Mutating a nanobody against a bacterial cold shock protein

A phenylalanine in a loop of the target, bacterial probable cold shock protein A, lies against both framework and binding-loop (CDR) residues of the binder, a 126-residue nanobody. Nothing here is measured: all structures and outcomes are computed predictions.

Target sequence: MAQGIVKWFNSEKGFGFIEPEEGGADVIVHYTSIEGNGFRTLEENQRVEFDVVSGDRGLQARNVRLV

Starting nanobody: QVQLQESGGGLVQAGGSLRLSCAASGNTSGLTIMGWYRQAPGKERELVASITSLGLTSYADSVKGRFTISRDNAKNTVYLQMNSLKPEDTAVYYCAALLERRGPTTGRRTTGDVYWGQGTQVTVSS

Folding the sequences together gives this model.
Amino acid sequence: MAQGIVKWFNSEKGFGFIEPEEGGADVIVHYTSIEGNGFRTLEENQRVEFDVVSGDRGLQARNVRLV
Amino acid sequence: QVQLQESGGGLVQAGGSLRLSCAASGNTSGLTIMGWYRQAPGKERELVASITSLGLTSYADSVKGRFTISRDNAKNTVYLQMNSLKPEDTAVYYCAALLERRGPTTGRRTTGDVYWGQGTQVTVSS
Repeated sequence: MAQGIVKWFNSEKGFGFIEPEEGGADVIVHYTSIEGNGFRTLEENQRVEFDVVSGDRGLQARNVRLV
Repeated sequence: QVQLQESGGGLVQAGGSLRLSCAASGNTSGLTIMGWYRQAPGKERELVASITSLGLTSYADSVKGRFTISRDNAKNTVYLQMNSLKPEDTAVYYCAALLERRGPTTGRRTTGDVYWGQGTQVTVSS
């Protein structure tokens, strides 16, 4: 369980990056990993909570939710 | 301003099909996501399906495999094909659209406007 700030998110392409609060590499977030009952999108500078997993293209966020 | 006009709701027997349509009019540049929410009596409004202008889709787990969302960008119209309907699909279905505007930074989303239709009733009888 990690927290970070949304660096940017492109709603049309369905992905973006989260800057982890503890530092390290940015974590990619795909729209399919965003939790909630609404549109699968994020805004720049939103604070989020997420799990980190390793993927083929580096670190990926899972179970992303606003805090 | 964006106006959303829904059509296609009604009464249908379980196992049947309906197709909802929602046309957007007005200042429609910047509509990045369109979709359908529903609200059953006594329940919170929930996203049913959404589609981006680039064709990325999302579905609620309860409708996967039965509902299909599609979008005609030239007409600014979104469709929801609802197959194998169940009584638990009974709800008011609302068209919704997210207007995003380019902010001063690349990819920055302004506090966006979510536009809502007036809703169309779908009733599925057993």

Numbering runs sequentially along each chain rather than by an antibody scheme, and all mutations are in the binder. That phenylalanine, target Phe39, initially meets binder Ile33, Tyr37, Leu47, Ser50, Ala96 and Leu98. The starting design is the first running best.

Q: Is the p.Arg109Tyr mutant predicted to bind less well than the running best?

A: No, it is predicted to bind better, and the mutation is kept. In CDR3, arginine has no stable contact with the target, and tyrosine only grazes target Phe9, so the contacts hardly explain the gain.

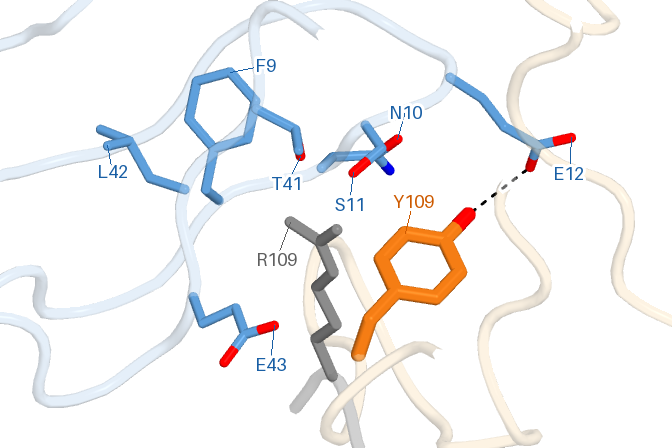
Mutation p.Arg109Tyr, with the old side chain gray, the new one orange, and target residues including Phe9 and Glu43 blue. In every panel, a dashed line is a polar contact in that particular model; the text follows the consensus of the predictions, so the two can differ.

Q: What would you expect from adding p.Ser58Ile?

A: Expect stronger binding, probably, so Ile58 joins the running best. Serine at this CDR2 position only brushes target Arg40, whereas isoleucine rests against target Tyr31 and Arg40. Its branched hydrocarbon plausibly suits the aromatic ring and the arginine's aliphatic stem. Binder Leu98 also gains contact with target Thr41.

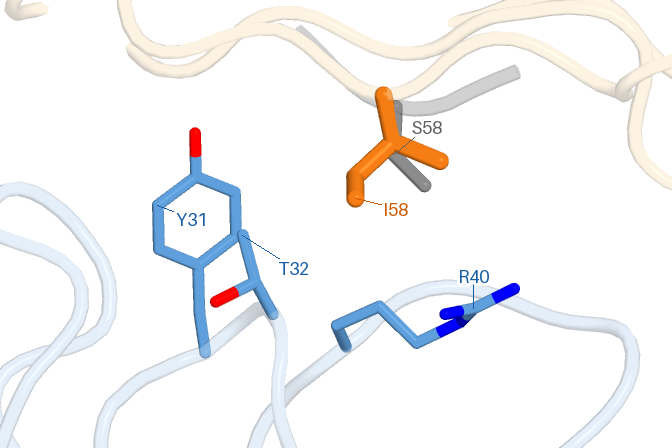
Mutation p.Ser58Ile with target Tyr31 and Arg40.

Q: What's the likely effect of p.Ile33Phe + p.Ile58Leu?

A: A large predicted loss in binding, and both are dropped. In CDR1, Phe33 extends beyond target Phe39 to Ser11 and Thr41, while Leu58 keeps isoleucine's partners. Despite new polar contacts from CDR3, some packing against target Glu12 and Lys13 disappears. The ring may displace the binder, but neither mutation is tested alone.

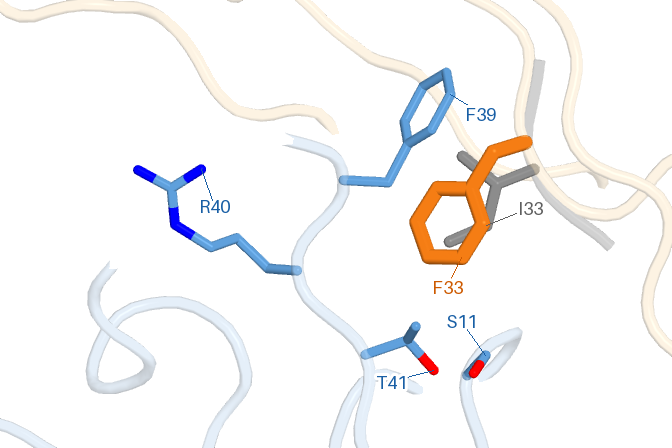
Mutation p.Ile33Phe with target Ser11, Phe39 and Thr41.

Q: By your best estimate, does p.Ile33Tyr strengthen, weaken or preserve binding?

A: It greatly weakens predicted binding, so Ile33 stays. Isoleucine sits against target Phe39, while the tyrosine mutant cannot be placed reliably on the target. A bulky ring may fit poorly here, though there are no trustworthy contacts to check.

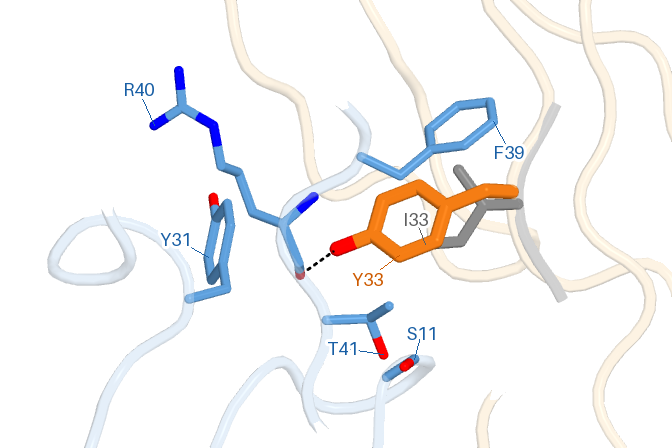
Mutation p.Ile33Tyr with target Phe39, Arg40 and Thr41.

Q: If the p.Pro104Gly mutant were built, would it beat the running best?

A: Probably not; they are predicted to be about even, and proline stays. Neither residue holds a contact with the target, which may be why this part of CDR3 tolerates exchanging a rigid residue for a flexible one.

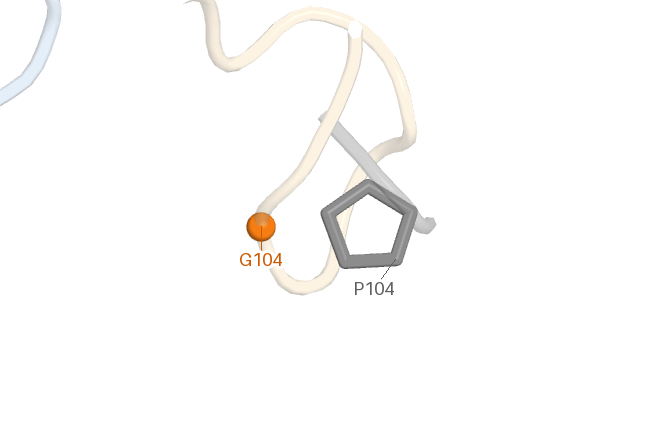
Mutation p.Pro104Gly, with the old binder laid onto the new pose and no target residue near enough to draw.

Q: How does predicted affinity respond to p.Leu56Phe + p.Ile58Pro?

A: Predicted affinity falls steeply, and the pair is discarded. In the running best, these CDR2 residues share target Tyr31, with Leu56 also meeting target Lys13 and Ile58 target Arg40. The mutant has no dependable bound arrangement. Added bulk or proline's backbone constraint could be responsible, but this mutant cannot separate them.

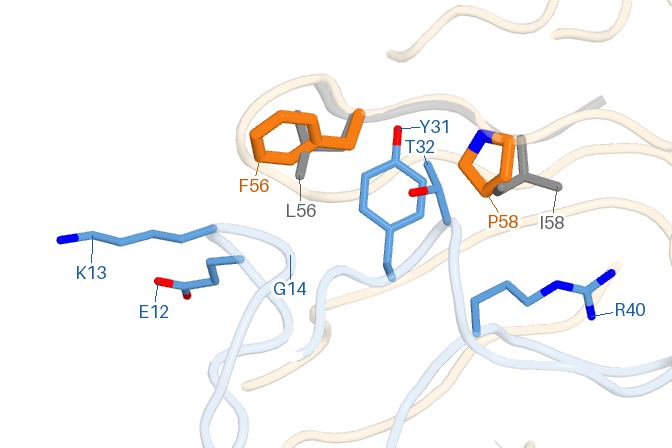
Mutations p.Leu56Phe + p.Ile58Pro with target Lys13, Tyr31 and Arg40.

Q: Is the p.Thr32Val mutant predicted to bind less well than the running best?

A: Yes, less well, so threonine remains. In CDR1 it lies against target Glu12, whereas valine only skims target Ser11. The two are similar in shape, suggesting that the hydroxyl suits this polar patch. New CDR3 contacts with target Glu43 and Glu44 do not compensate.

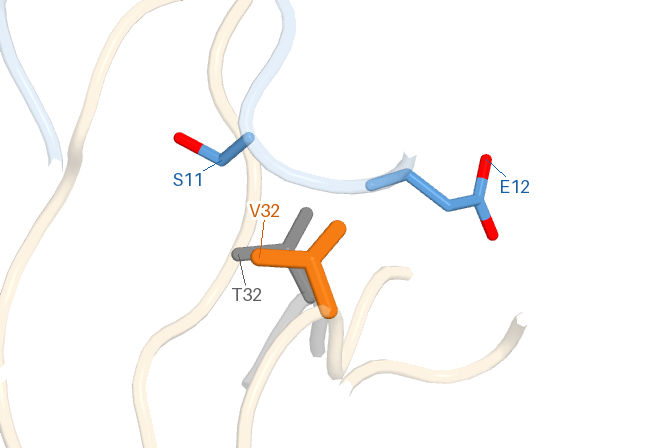
Mutation p.Thr32Val with target Ser11 and Glu12.

Q: What would you expect if p.Glu100Val were applied?

A: Expect weaker binding, likely, and the mutation is left out. The CDR3 glutamate hydrogen-bonds to target Ser11, which valine merely brushes. Losing that bond is a reasonable explanation, although binder Thr52 also loses its packing against target Glu12.

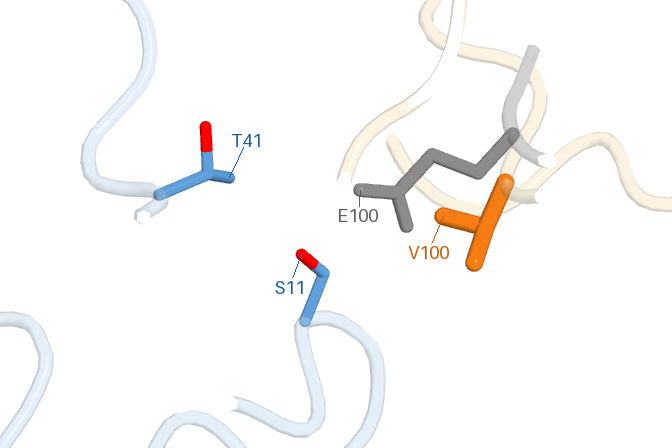
Mutation p.Glu100Val with target Ser11 and Thr41.

Q: What's the likely effect of p.Thr57Asp?

A: A loss in predicted binding, so Thr57 is retained. Either residue hydrogen-bonds to target Tyr31 through the CDR2 backbone, so that bond does not explain the difference. Elsewhere, binder Leu98 loses contact with target Thr41, but the cause remains unclear.

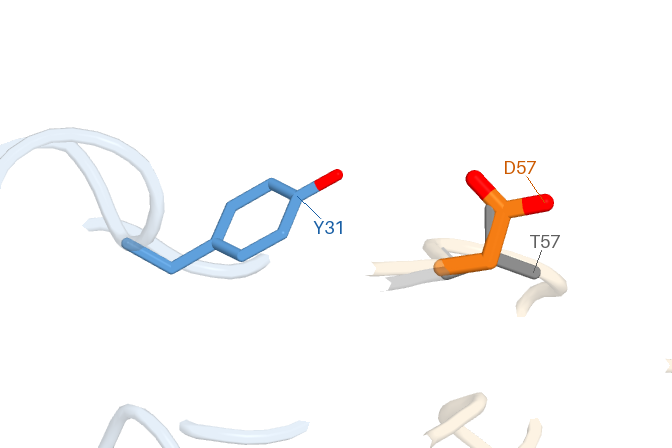
Mutation p.Thr57Asp with target Tyr31.

Q: Would you estimate that p.Thr110Ala strengthens, weakens or preserves binding?

A: It roughly preserves it, by this prediction, and is not adopted. Threonine in CDR3 leans on target Glu44, while alanine just reaches target Glu43. Binder Leu98 and Arg108 also lose contact with target Thr41 and Trp8, respectively, suggesting that these contacts contribute little here.

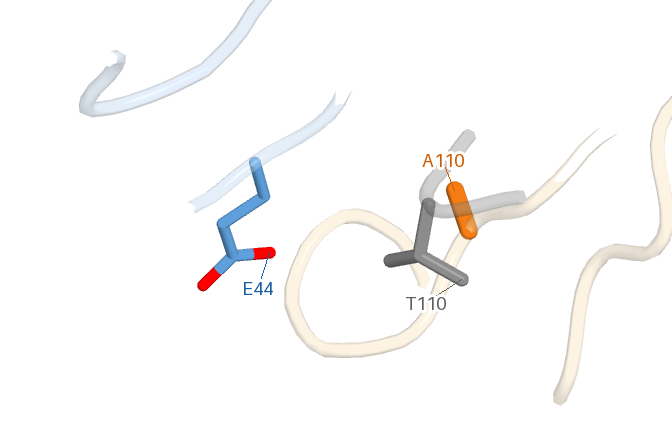
Mutation p.Thr110Ala with target Glu44.

Q: Assuming the p.Leu56Phe mutant were built, would it beat the running best?

A: Probably not; it is predicted to fall far short, and leucine stays. Phenylalanine meets the same target residues, Lys13 and Tyr31, but binder Glu100 loses its hydrogen bond to target Ser11 as CDR3 forms others with target Leu42 and Glu44. The larger ring may shift how the binder sits. This mutation is therefore costly even without Pro58.

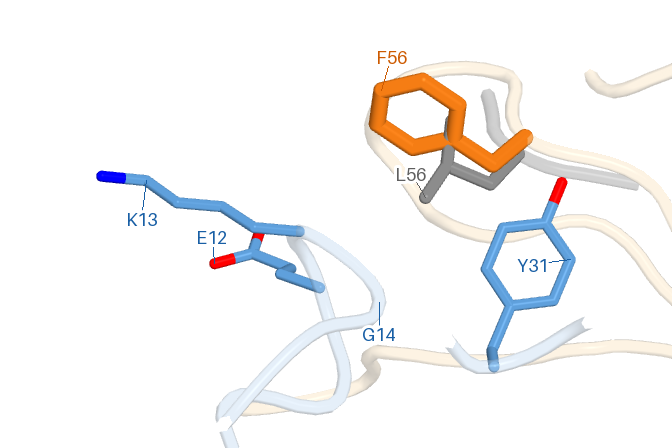
Mutation p.Leu56Phe with target Lys13 and Tyr31.

Q: What happens to predicted affinity with p.Leu54Phe + p.Gly112Arg?

A: Predicted affinity rises sharply, and both mutations enter the running best. In CDR2, Phe54 lies against target Glu12 and Lys13, as leucine does. In CDR3, where glycine only grazes target Glu43, Arg112 presses against it, forms a salt bridge with it, and hydrogen-bonds to target Thr41 and the backbone of target Leu42. Binder Arg102 gains a salt bridge to target Glu44, while binder Ile33 and Tyr109 reach target Thr41 and Glu43, respectively. A long, positive side chain seems well suited to this acidic loop, but the gain belongs to the pair.

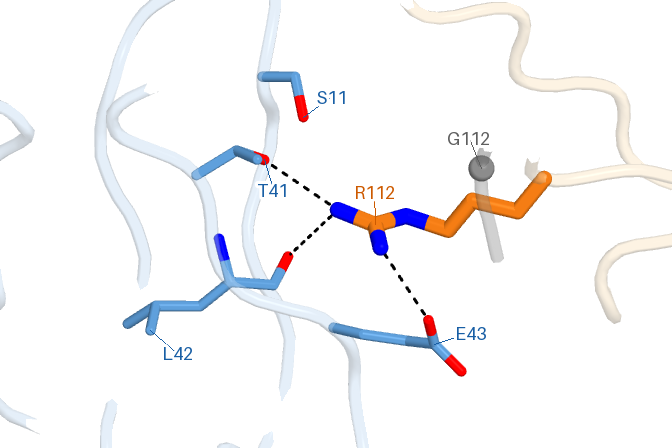
Mutation p.Gly112Arg with target Thr41, Leu42 and Glu43.

Q: Is the p.Arg112Thr mutant predicted to bind less well than the running best?

A: Yes, less well, and arginine is kept. Threonine hydrogen-bonds to target Glu43 but lacks the salt bridge and the bonds to target Thr41 and Leu42. Binder Ile33 and Leu98 also lose target Thr41. With Phe54 unchanged, this supports a contribution from arginine itself, probably through reach and charge.

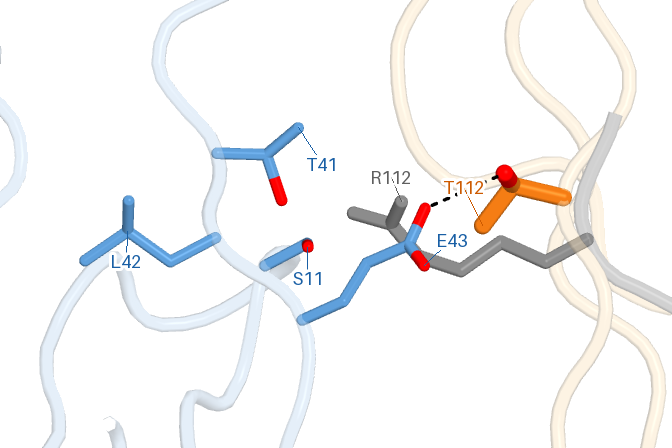
Mutation p.Arg112Thr with target Thr41, Leu42 and Glu43.

Q: What would you expect from p.Tyr109Trp?

A: Expect roughly unchanged binding, so tyrosine stays. Tyr109 now rests against target Glu43, whereas tryptophan finds no lasting partner, and binder Arg112 loses its bond to the backbone of target Leu42. Neither contact appears essential, and why either aromatic residue serves here remains unexplained.

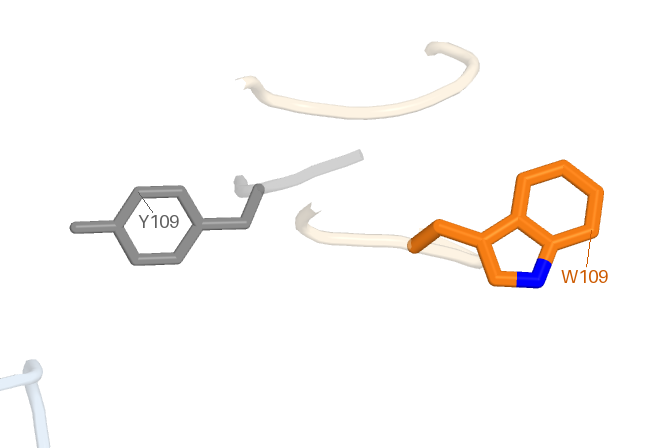
Mutation p.Tyr109Trp, with the old binder laid onto the new pose and no target residue near enough to draw.

Q: What's the likely effect of p.Ile33Tyr on the present running best?

A: A large loss in predicted binding, and it is again set aside. Isoleucine now touches target Ser11, Phe39 and Thr41. Tyrosine keeps Phe39 but trades the others for target Arg40, hydrogen-bonding to its backbone, while the salt bridge from binder Arg102 to target Glu44 disappears. The new bond apparently cannot offset a poorer fit.

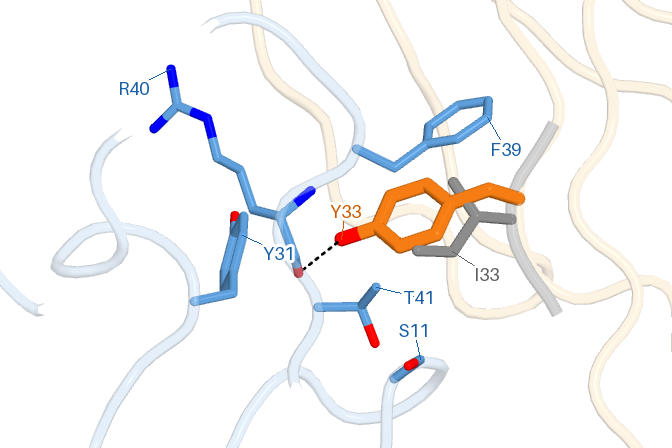
Mutation p.Ile33Tyr with target Ser11, Phe39, Arg40 and Thr41.

Q: By your best estimate, does p.Arg112Pro strengthen, weaken or preserve binding?

A: It weakens it greatly, by this prediction, so Arg112 remains. Proline still touches target Glu43 but makes none of arginine's polar bonds, and binder Ile33 loses target Ser11 and Thr41. A new salt bridge from binder Arg108 to target Glu44 does not rescue it. Proline may fare worse than threonine because it cannot donate a hydrogen bond and constrains the loop.

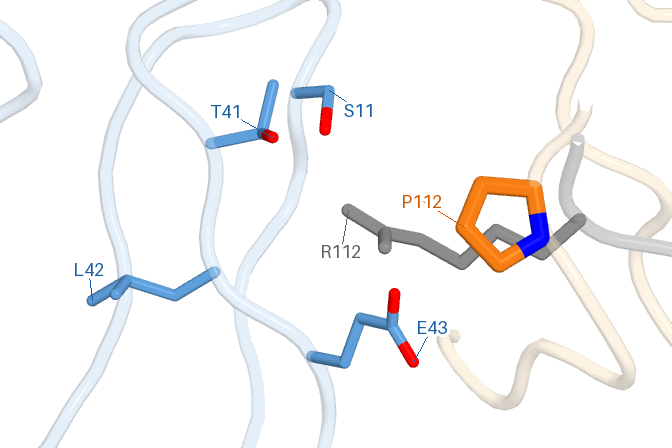
Mutation p.Arg112Pro with target Thr41, Leu42 and Glu43.

Q: If built, would the p.Thr52Asp + p.Glu100Ile mutant beat the running best?

A: Probably not; it is predicted to fall far short, and neither mutation is kept. In the running best, Thr52 in CDR2 hydrogen-bonds to the backbone of target Glu12, and Glu100 in CDR3 to target Ser11. The mutant yields no reliable placement. Aspartate could repel Glu12, and isoleucine's side chain cannot hydrogen-bond, but their shares of the loss are unknown.

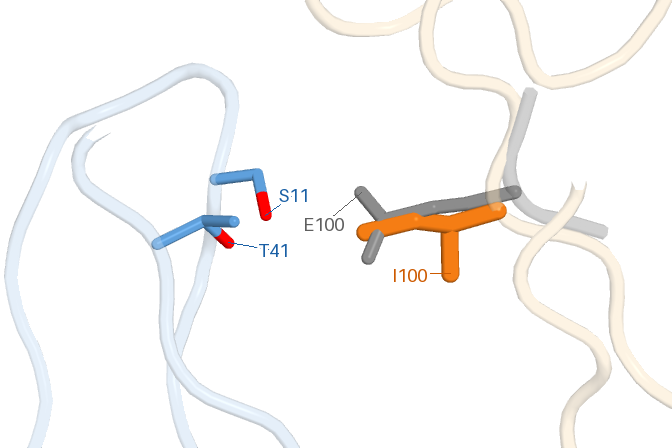
Mutation p.Glu100Ile with target Ser11 and Thr41, the mutant laid onto the earlier design's pose.

The best design overall carries p.Leu54Phe + p.Ser58Ile + p.Arg109Tyr + p.Gly112Arg. It is predicted to bind far better than the start, with a confidently modelled interface.

Final nanobody: QVQLQESGGGLVQAGGSLRLSCAASGNTSGLTIMGWYRQAPGKERELVASITSFGLTIYADSVKGRFTISRDNAKNTVYLQMNSLKPEDTAVYYCAALLERRGPTTGRYTTRDVYWGQGTQVTVSS

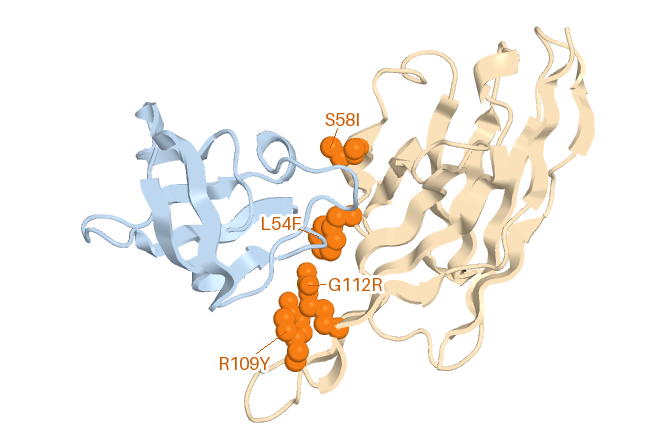
The whole final complex, target pale blue and binder pale orange, with side chains that differ from the start as orange spheres.

The predictions favor a binder that surrounds target Phe39 with mostly hydrophobic side chains, including Ile33, and covers target Tyr31 with aliphatic Leu56 and Ile58. Toward target Ser11 and Glu12, they favor polar Thr32 and Glu100 on the binder. The target stretch from Thr41 to Glu43 is best served, among the residues tried, by a long, positive hydrogen-bond donor, binder Arg112. An aromatic residue is preferred to arginine at binder position 109, while Phe54 is retained without separate evidence of its value.

In the binder, the predictions argue against aromatic bulk at 33 or 56, valine at 32 or 100, aspartate at 57, and threonine or especially proline at 112. The mutations tried at 104 and 110 make little predicted difference.